# Nanobody design against a DUF3601 domain-containing protein

The target is a DUF3601 domain-containing protein from a Gammaproteobacteria bacterium.

Target sequence: MFNKRRNKPMTNRKLMSEYYKPDGGVAKIYQVVNNLDERDAYYSIVYKDKDGVRIGTEDFPYKSIHYVEDAAENWTLGIKQLLHS

Starting nanobody, numbered sequentially along the chain: QVQLVESGGGLVQAGDSLRLACAASGITSSLNSMGWFRQAPGKEREYIARIFVDSGNTYYADSVKGRYTISRDNAKNTAYLQMNSLKPEDTANYYCAASSRRGFSVSERFYNYWGQGTQVTVSS

Predicted structure:
């Protein structure tokens, strides 16, 4: 009974929000739920440029949806910059 | 300076269909998206669907995907929510919402304008 689906590689990713720059760049906020347990969930932002190319991803463990939406909005306003890795 | 008025709610039986309308008036050229939320008794308001004014692109919450269709009549500045295969758990007050922001959010704070709601009751 212990081994059922504990490591299933399900990308249980729910799109929560999309924040757009004027030029068409977008920050997409997802709730990532591992093992179908929301207590094991976190928010992630996928950033794409105006051509749809992914230019960054940022994970926000232990942050509220409001914190993460503020981060996405700040990026669309030019207040927040992405750190290159 | 946008007013939203919902209509079309009512009492129906499980399995029935119902079409809600949301008429926008005022400075509607500023709107980028229109959408629908619902609130069942004792629960938080839940995002269900949105449509982008310019492109017509739609998005649905998983709870209603496949059963609900959002559409818009651009000439009338009116959004519609077609609800099919209704279930008792769809019973809620349905709110139209609109935003001047590009994009969408499941969070209510994204939306600048709200209607007063229309009640949908689905009996078994």
């Amino acid at each position: 009974m212990f081994n059922k689906r504990r490591n299933k590689p399900m990308t249980n990713r729910k799109l929560m929000s999309e924040y757009y720059k004027p030029d068409g760049g977008v920050a997409k906020i997802y709730q990532v739920v591992n093992n179908l347990d929301e207590r094991d969930a976190y928010y992630s932002i996928v950033y794409k440029d105006k051509d749809g190319v992914r230019i960054g991803t940022e994970d926000f463990p232990y942050k509220s949806i409001h914190y993460v939406e503020d981060a996405a909005e700040n990026w669309t306003l030019g207040i927040k910059q992405l750190l290159h890795s | 300076q946008v007013q939203l008025v919902e209509s079309g709610g009512g009492l129906v039986q499980a399995g029935d269909s119902l079409r809600l309308a949301c008429a926008a008036s005022g400075i509607t050229s500023s709107l980028n998206s229109m959408g629908w939320f619902r609130q069942a008794p004792g629960k938080e308001r839940e995002y269900i669907a949105r449509i982008f004014v310019d492109s017509g692109n739609t998005y649905y919450a998983d709870s209603v995907k496949g059963r609900y269709t959002i559409s818009r009549d651009n000439a009338k500045n009116t959004a519609y929510l077609q609800m099919n295969s209704l279930k008792p758990e769809d019973t809620a007050n349905y709110y139209c919402a609109a935003s001047s922001r590009r994009g969408f959010s499941v969070s209510e704070r994204f939306y600048n304008y709200w209607g007063q709601g229309t009640q949908v009751t689905v009996s078994s």

All structures here are computer models, and every effect on binding is estimated from them rather than measured.

## 1. R109L

R109L is predicted to impair binding relative to the starting design, which serves as the baseline. The binder's R109, in CDR3, forms a salt bridge with D70 on the target's helix. Leucine has no charge to offer this acidic surface, a likely reason for the drop, though the candidate cannot be placed reliably on the target.

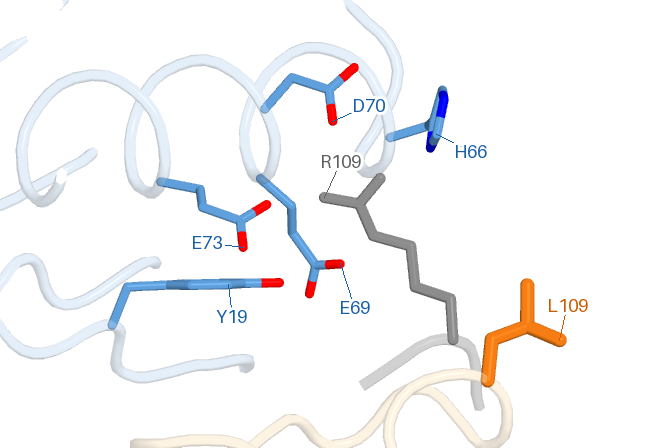
R109L near target Y19, H66, E69, D70 and E73, with the old side chain gray, the new one orange and target residues blue. Only one of the repeated predictions is pictured each time, with dashes for its possible hydrogen bonds; only those that persist from model to model count as bonds in the text.

## 2. G103K

With G103K, computed binding goes down sharply. This CDR3 glycine only grazes E18 and Y20 on the target's strand, and the lysine version yields no trustworthy complex. Glycine may matter for its small size or its backbone freedom, even though it makes little contact.

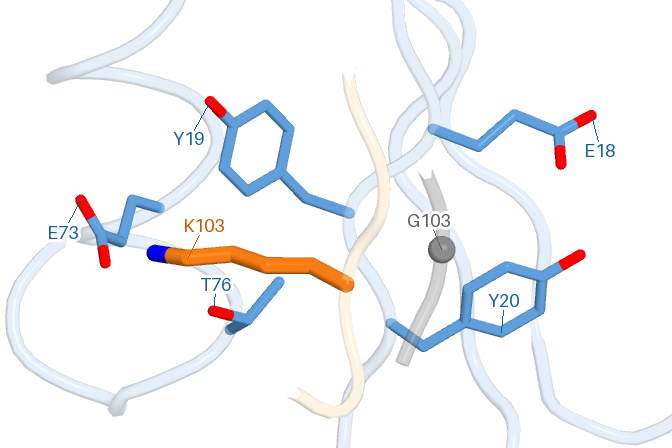
G103K laid onto the baseline's pose, near target E18, Y19 and Y20.

## 3. R102F

The calculation disfavors R102F. In the baseline, R102 of CDR3 lightly brushes target E18, Y20, K21 and P22. The position of the phenylalanine is uncertain, and such faint original contacts do not explain the loss.

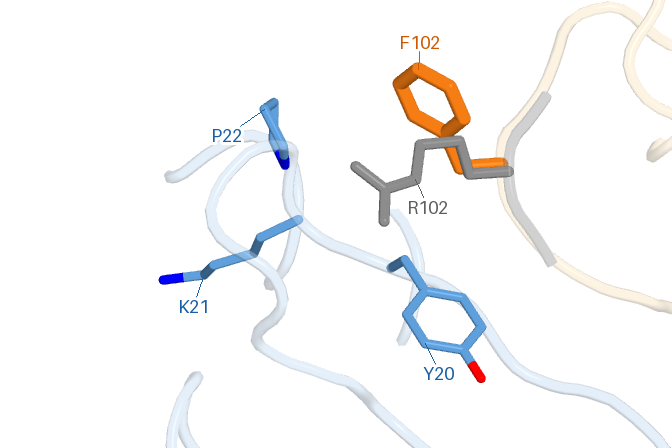
R102F beside target Y20, K21 and P22.

## 4. S105D

S105D is predicted to impair binding severely. The binder's S105, in CDR3, hydrogen-bonds to target E69, while the aspartate candidate has no dependable placement. Aspartate is larger and lacks the hydroxyl donor, and it would probably bring a negative charge up against the glutamate.

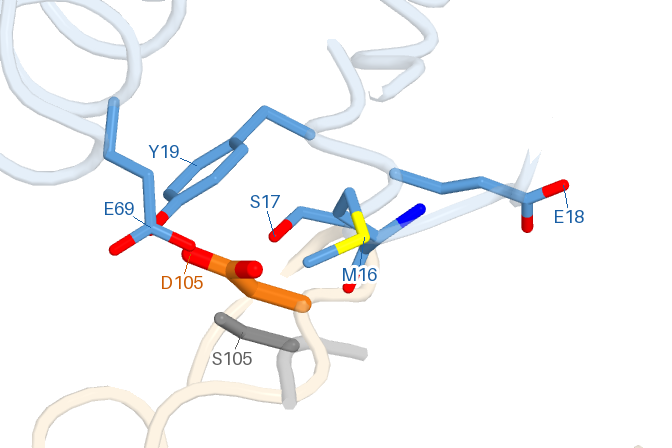
S105D overlaid on the baseline's pose, with target S17, Y19 and E69.

## 5. S105Y

Computed binding falls far below the baseline with S105Y. Tyrosine keeps a hydroxyl, but carries it at the end of a bulky ring, where it is unlikely to reproduce serine's bond to target E69. The modelled complex is unreliable, so crowding between the target's strand and helix is only an inference.

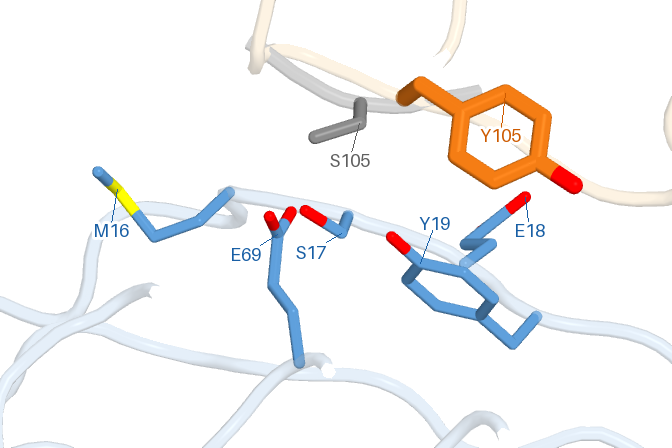
S105Y placed on the baseline's pose, near target S17, Y19 and E69.

## 6. F104M

F104M is strongly disfavored by the calculation. F104 in CDR3 lies along target L15, M16, S17 and E18, and its backbone hydrogen-bonds to that of E18. No clear binding arrangement emerges with methionine. Hydrophobicity alone seems insufficient here, where a flat, rigid ring may cover the strand better than a flexible chain.

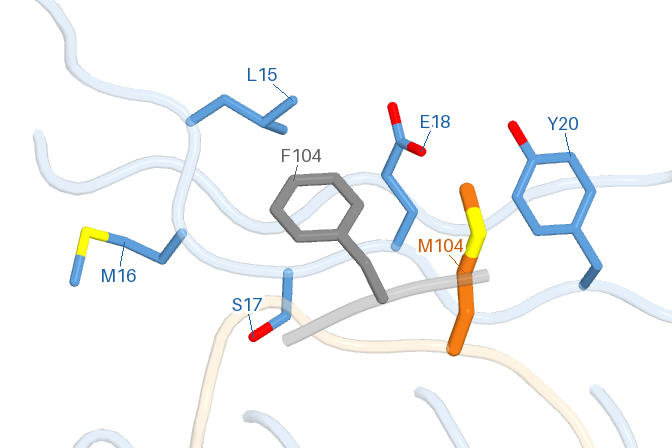
F104M alongside target L15, M16, S17 and E18.

## 7. S107T

S107T is predicted to improve binding. The CDR3 serine hydrogen-bonds to target E69, and threonine keeps that bond while also nestling against I65 and E69. Its extra methyl group plausibly adds nonpolar contact with the helix at no cost to the hydroxyl.

Elsewhere, binder R102 gains a backbone-to-backbone hydrogen bond with target Y20, and binder F104 loses contact with target M16. This candidate becomes the baseline.

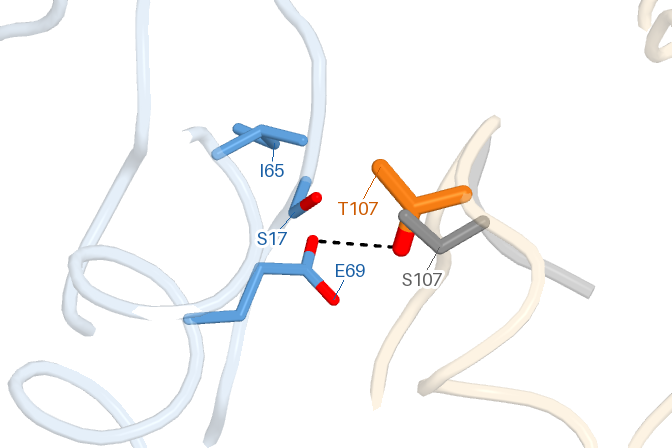
S107T with target S17, I65 and E69.

## 8. F110Y

F110Y sends computed binding steeply down from the S107T baseline. The ring of F110 in CDR3 rests against target Y19, whereas the tyrosine candidate cannot be positioned with confidence. The added hydroxyl may lack room or a polar partner, but the contacts do not settle this.

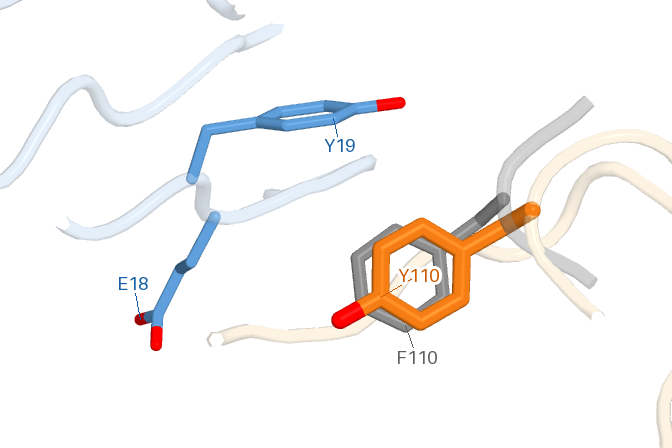
F110Y next to target E18 and Y19.

## 9. R109H

R109H is disfavored by the calculation. In the current baseline, binder R109 forms salt bridges with target D70 and E73, hydrogen-bonds to Y19, and lies against H66, E69 and D70. Histidine still touches H66 and E69 and hydrogen-bonds to H66 and D70, while binder R102 picks up contact with target Y20.

The salt bridges and the bond to Y19 are gone, however. A shorter, mostly neutral side chain appears to be a poor substitute for arginine on this acidic helix.

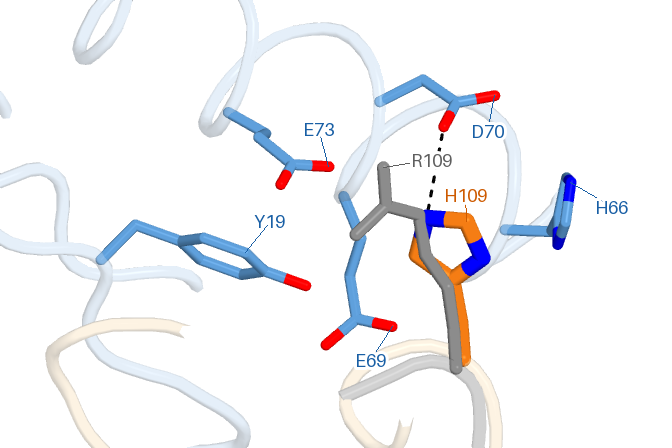
R109H among target Y19, H66, E69, D70 and E73.

## 10. T107E

A large drop in computed binding follows T107E. The binder's threonine fits against target I65 and hydrogen-bonds to E69, and the glutamate candidate gives no credible complex. Replacing a small hydroxyl-bearing residue with a long acidic one probably removes that bond and introduces repulsion from E69.

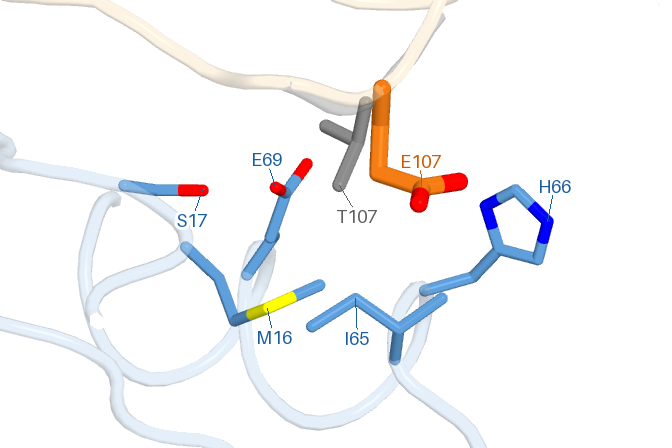
T107E near target I65, H66 and E69.

## 11. S105I

The calculation heavily disfavors S105I. In this baseline, binder S105 sits against target S17 and hydrogen-bonds to both S17 and E69, linking strand and helix. Isoleucine's placement is unresolved, but its side chain can make neither bond, and its branched bulk probably suits this polar spot poorly.

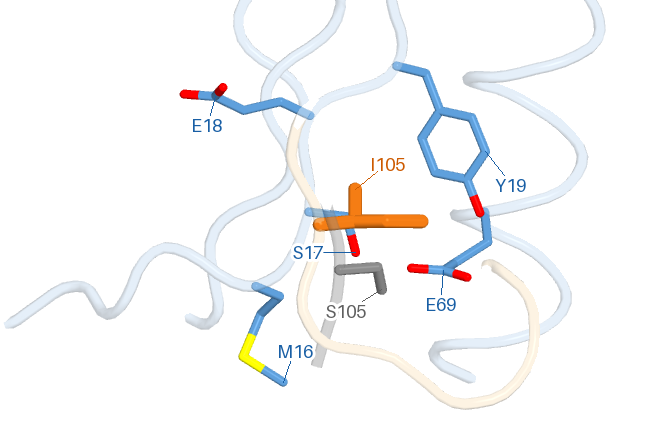
S105I superimposed on the baseline's pose, with target S17, Y19 and E69.

## 12. Y59D

Y59D is predicted to impair binding. Y59, in CDR2, hydrogen-bonds to the backbone of target L15 in the starting design, but has no persistent target contact in the current baseline. Aspartate has none either, so direct contacts leave the result unexplained.

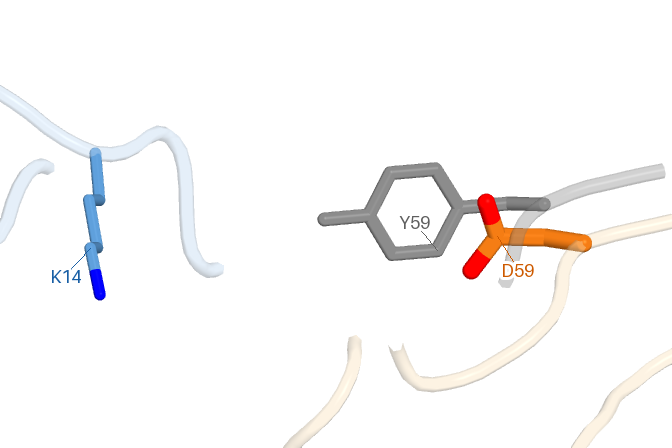
Y59D with target K14.

## 13. F104Y

Computed binding goes down with F104Y. Like the binder's phenylalanine, tyrosine contacts target L15 and E18 and keeps the backbone bond to E18. It also reaches S17, and binder R102 gains contact with target Y20.

These contacts do not account for the decline. Together with F104M, the result suggests a preference for a ring that is both aromatic and wholly nonpolar.

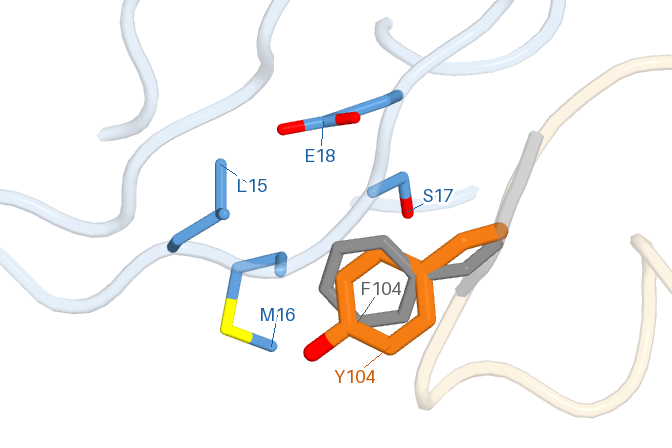
F104Y against target L15, M16, S17 and E18.

## 14. G103N

The calculation disfavors G103N. Where the binder's glycine only skims the strand, asparagine presses against target Y19 and hydrogen-bonds to the backbone of Y20. Binder Y59 also comes into contact with target L15.

In exchange, binder R102 loses its backbone bond with target Y20, and binder S105 no longer sits snugly against target S17. As may also happen with lysine, a side chain here seems to disturb how the neighboring loop residues meet the strand.

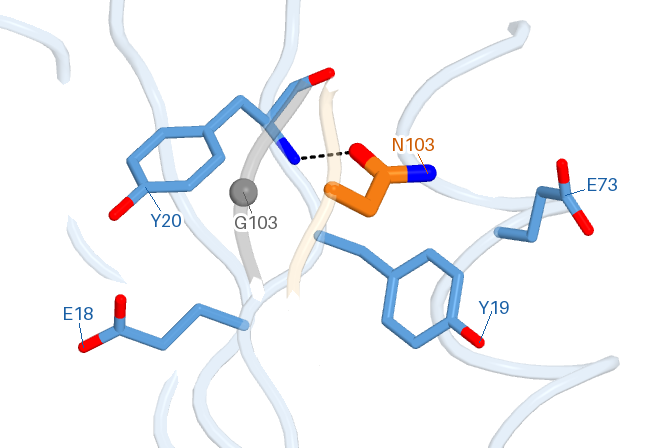
G103N beside target E18, Y19, Y20 and E73.

## 15. R109F

R109F is predicted to impair binding. Phenylalanine preserves the binder's contact with target H66 and E69, but gives up the salt bridges to D70 and E73 and the hydrogen bond to Y19. Leucine, histidine and phenylalanine all fall short here, which points to arginine's charge and reach as the useful features.

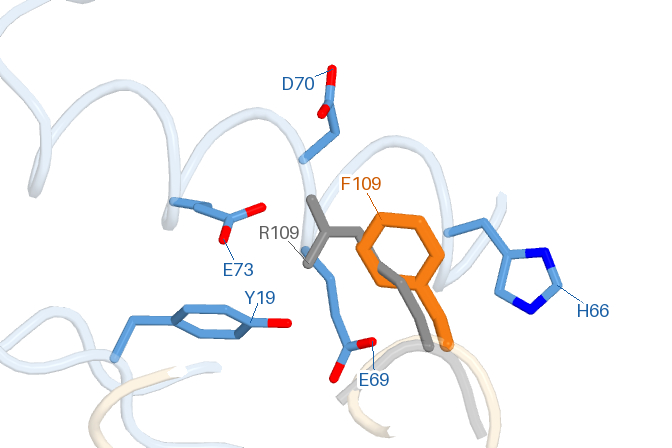
R109F facing target Y19, H66, E69, D70 and E73.

## 16. S105M

With S105M, computed binding goes down by a wide margin. Methionine cannot replace the binder serine's hydrogen bonds to target S17 and E69, and the model finds no convincing placement. Acidic, aromatic, branched and flexible replacements all fare very poorly, suggesting that the site needs a small side chain with a hydroxyl close to the backbone.

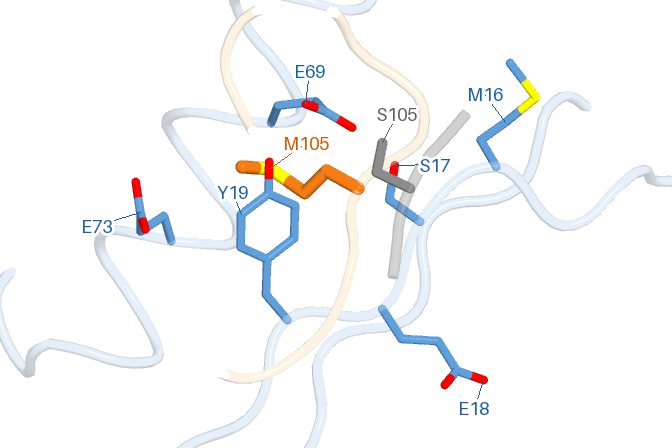
S105M mapped onto the baseline's pose, near target S17, Y19 and E69.

## 17. S100L

S100L is predicted to improve binding. Neither serine nor leucine at this CDR3 position makes lasting contact with the target. Elsewhere, binder F52 and R102 gain contact with target Y20 and binder Y59 with target L15, while binder R109 loses contact with target H66.

The effect is presumably indirect, perhaps through leucine steadying the shape of the loop. This candidate becomes the baseline.

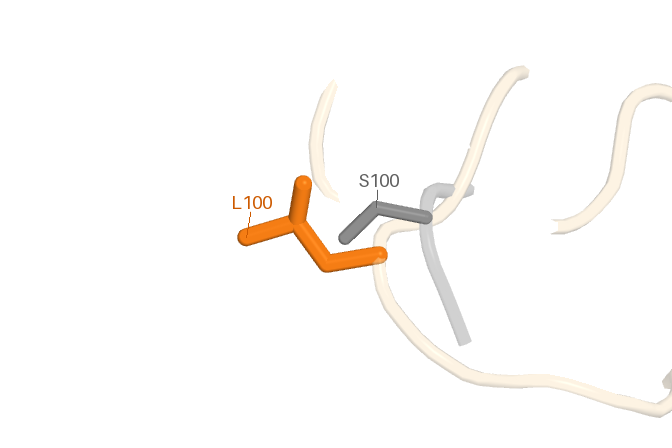
S100L, with no target residue close enough to be drawn.

## Final design and what the target wants

The best design carries S107T/S100L. Its computed binding is far better than that of the starting nanobody, and its interface is modelled with moderate confidence.

Final sequence: QVQLVESGGGLVQAGDSLRLACAASGITSSLNSMGWFRQAPGKEREYIARIFVDSGNTYYADSVKGRYTISRDNAKNTAYLQMNSLKPEDTANYYCAASLRRGFSVTERFYNYWGQGTQVTVSS

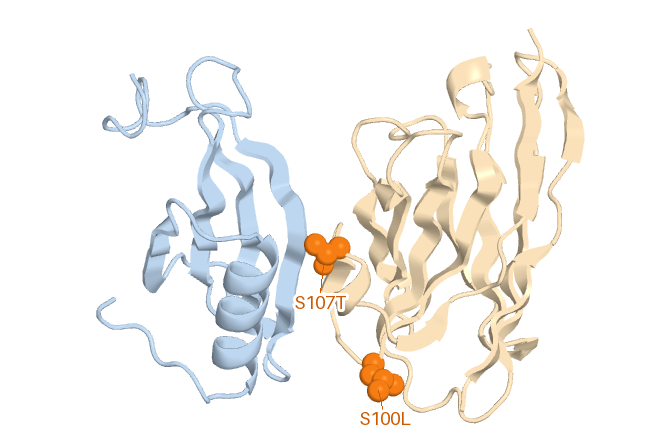
The whole final complex, with the target pale blue, the binder pale orange and the side chains that differ from the start as orange spheres.

The predictions favor a CDR3 that runs along the target's L15–Y20 strand while presenting hydroxyls and positive charges to the I65–E73 helix. Along the strand, binder R102, F104 and V106 form backbone hydrogen bonds with target Y20, E18 and M16, respectively. Arginine is preferred over phenylalanine at binder position 102, and glycine at 103. Phenylalanine is the favored residue at binder 104, covering target L15–E18, and at 110, against target Y19.

Toward the helix, the calculation favors serine at binder 105, bonded to target S17 and E69, and threonine at 107, which combines a bond to E69 with contact to I65. Arginine is favored at binder 109, pairing with target D70 and E73, and leucine is preferred over serine at 100, away from direct contact.

Binder R101 also forms a salt bridge with target E73. From CDR2, R50 pairs with target E18, F52 touches Y20 and Y59 touches L15. Of these four binder positions only 59 is varied, and tyrosine does better there than aspartate.

The predictions argue against acidic residues near target E69, larger side chains at binder 103 or 105, loss of the charge at 109, and even an added hydroxyl on the rings at 104 and 110.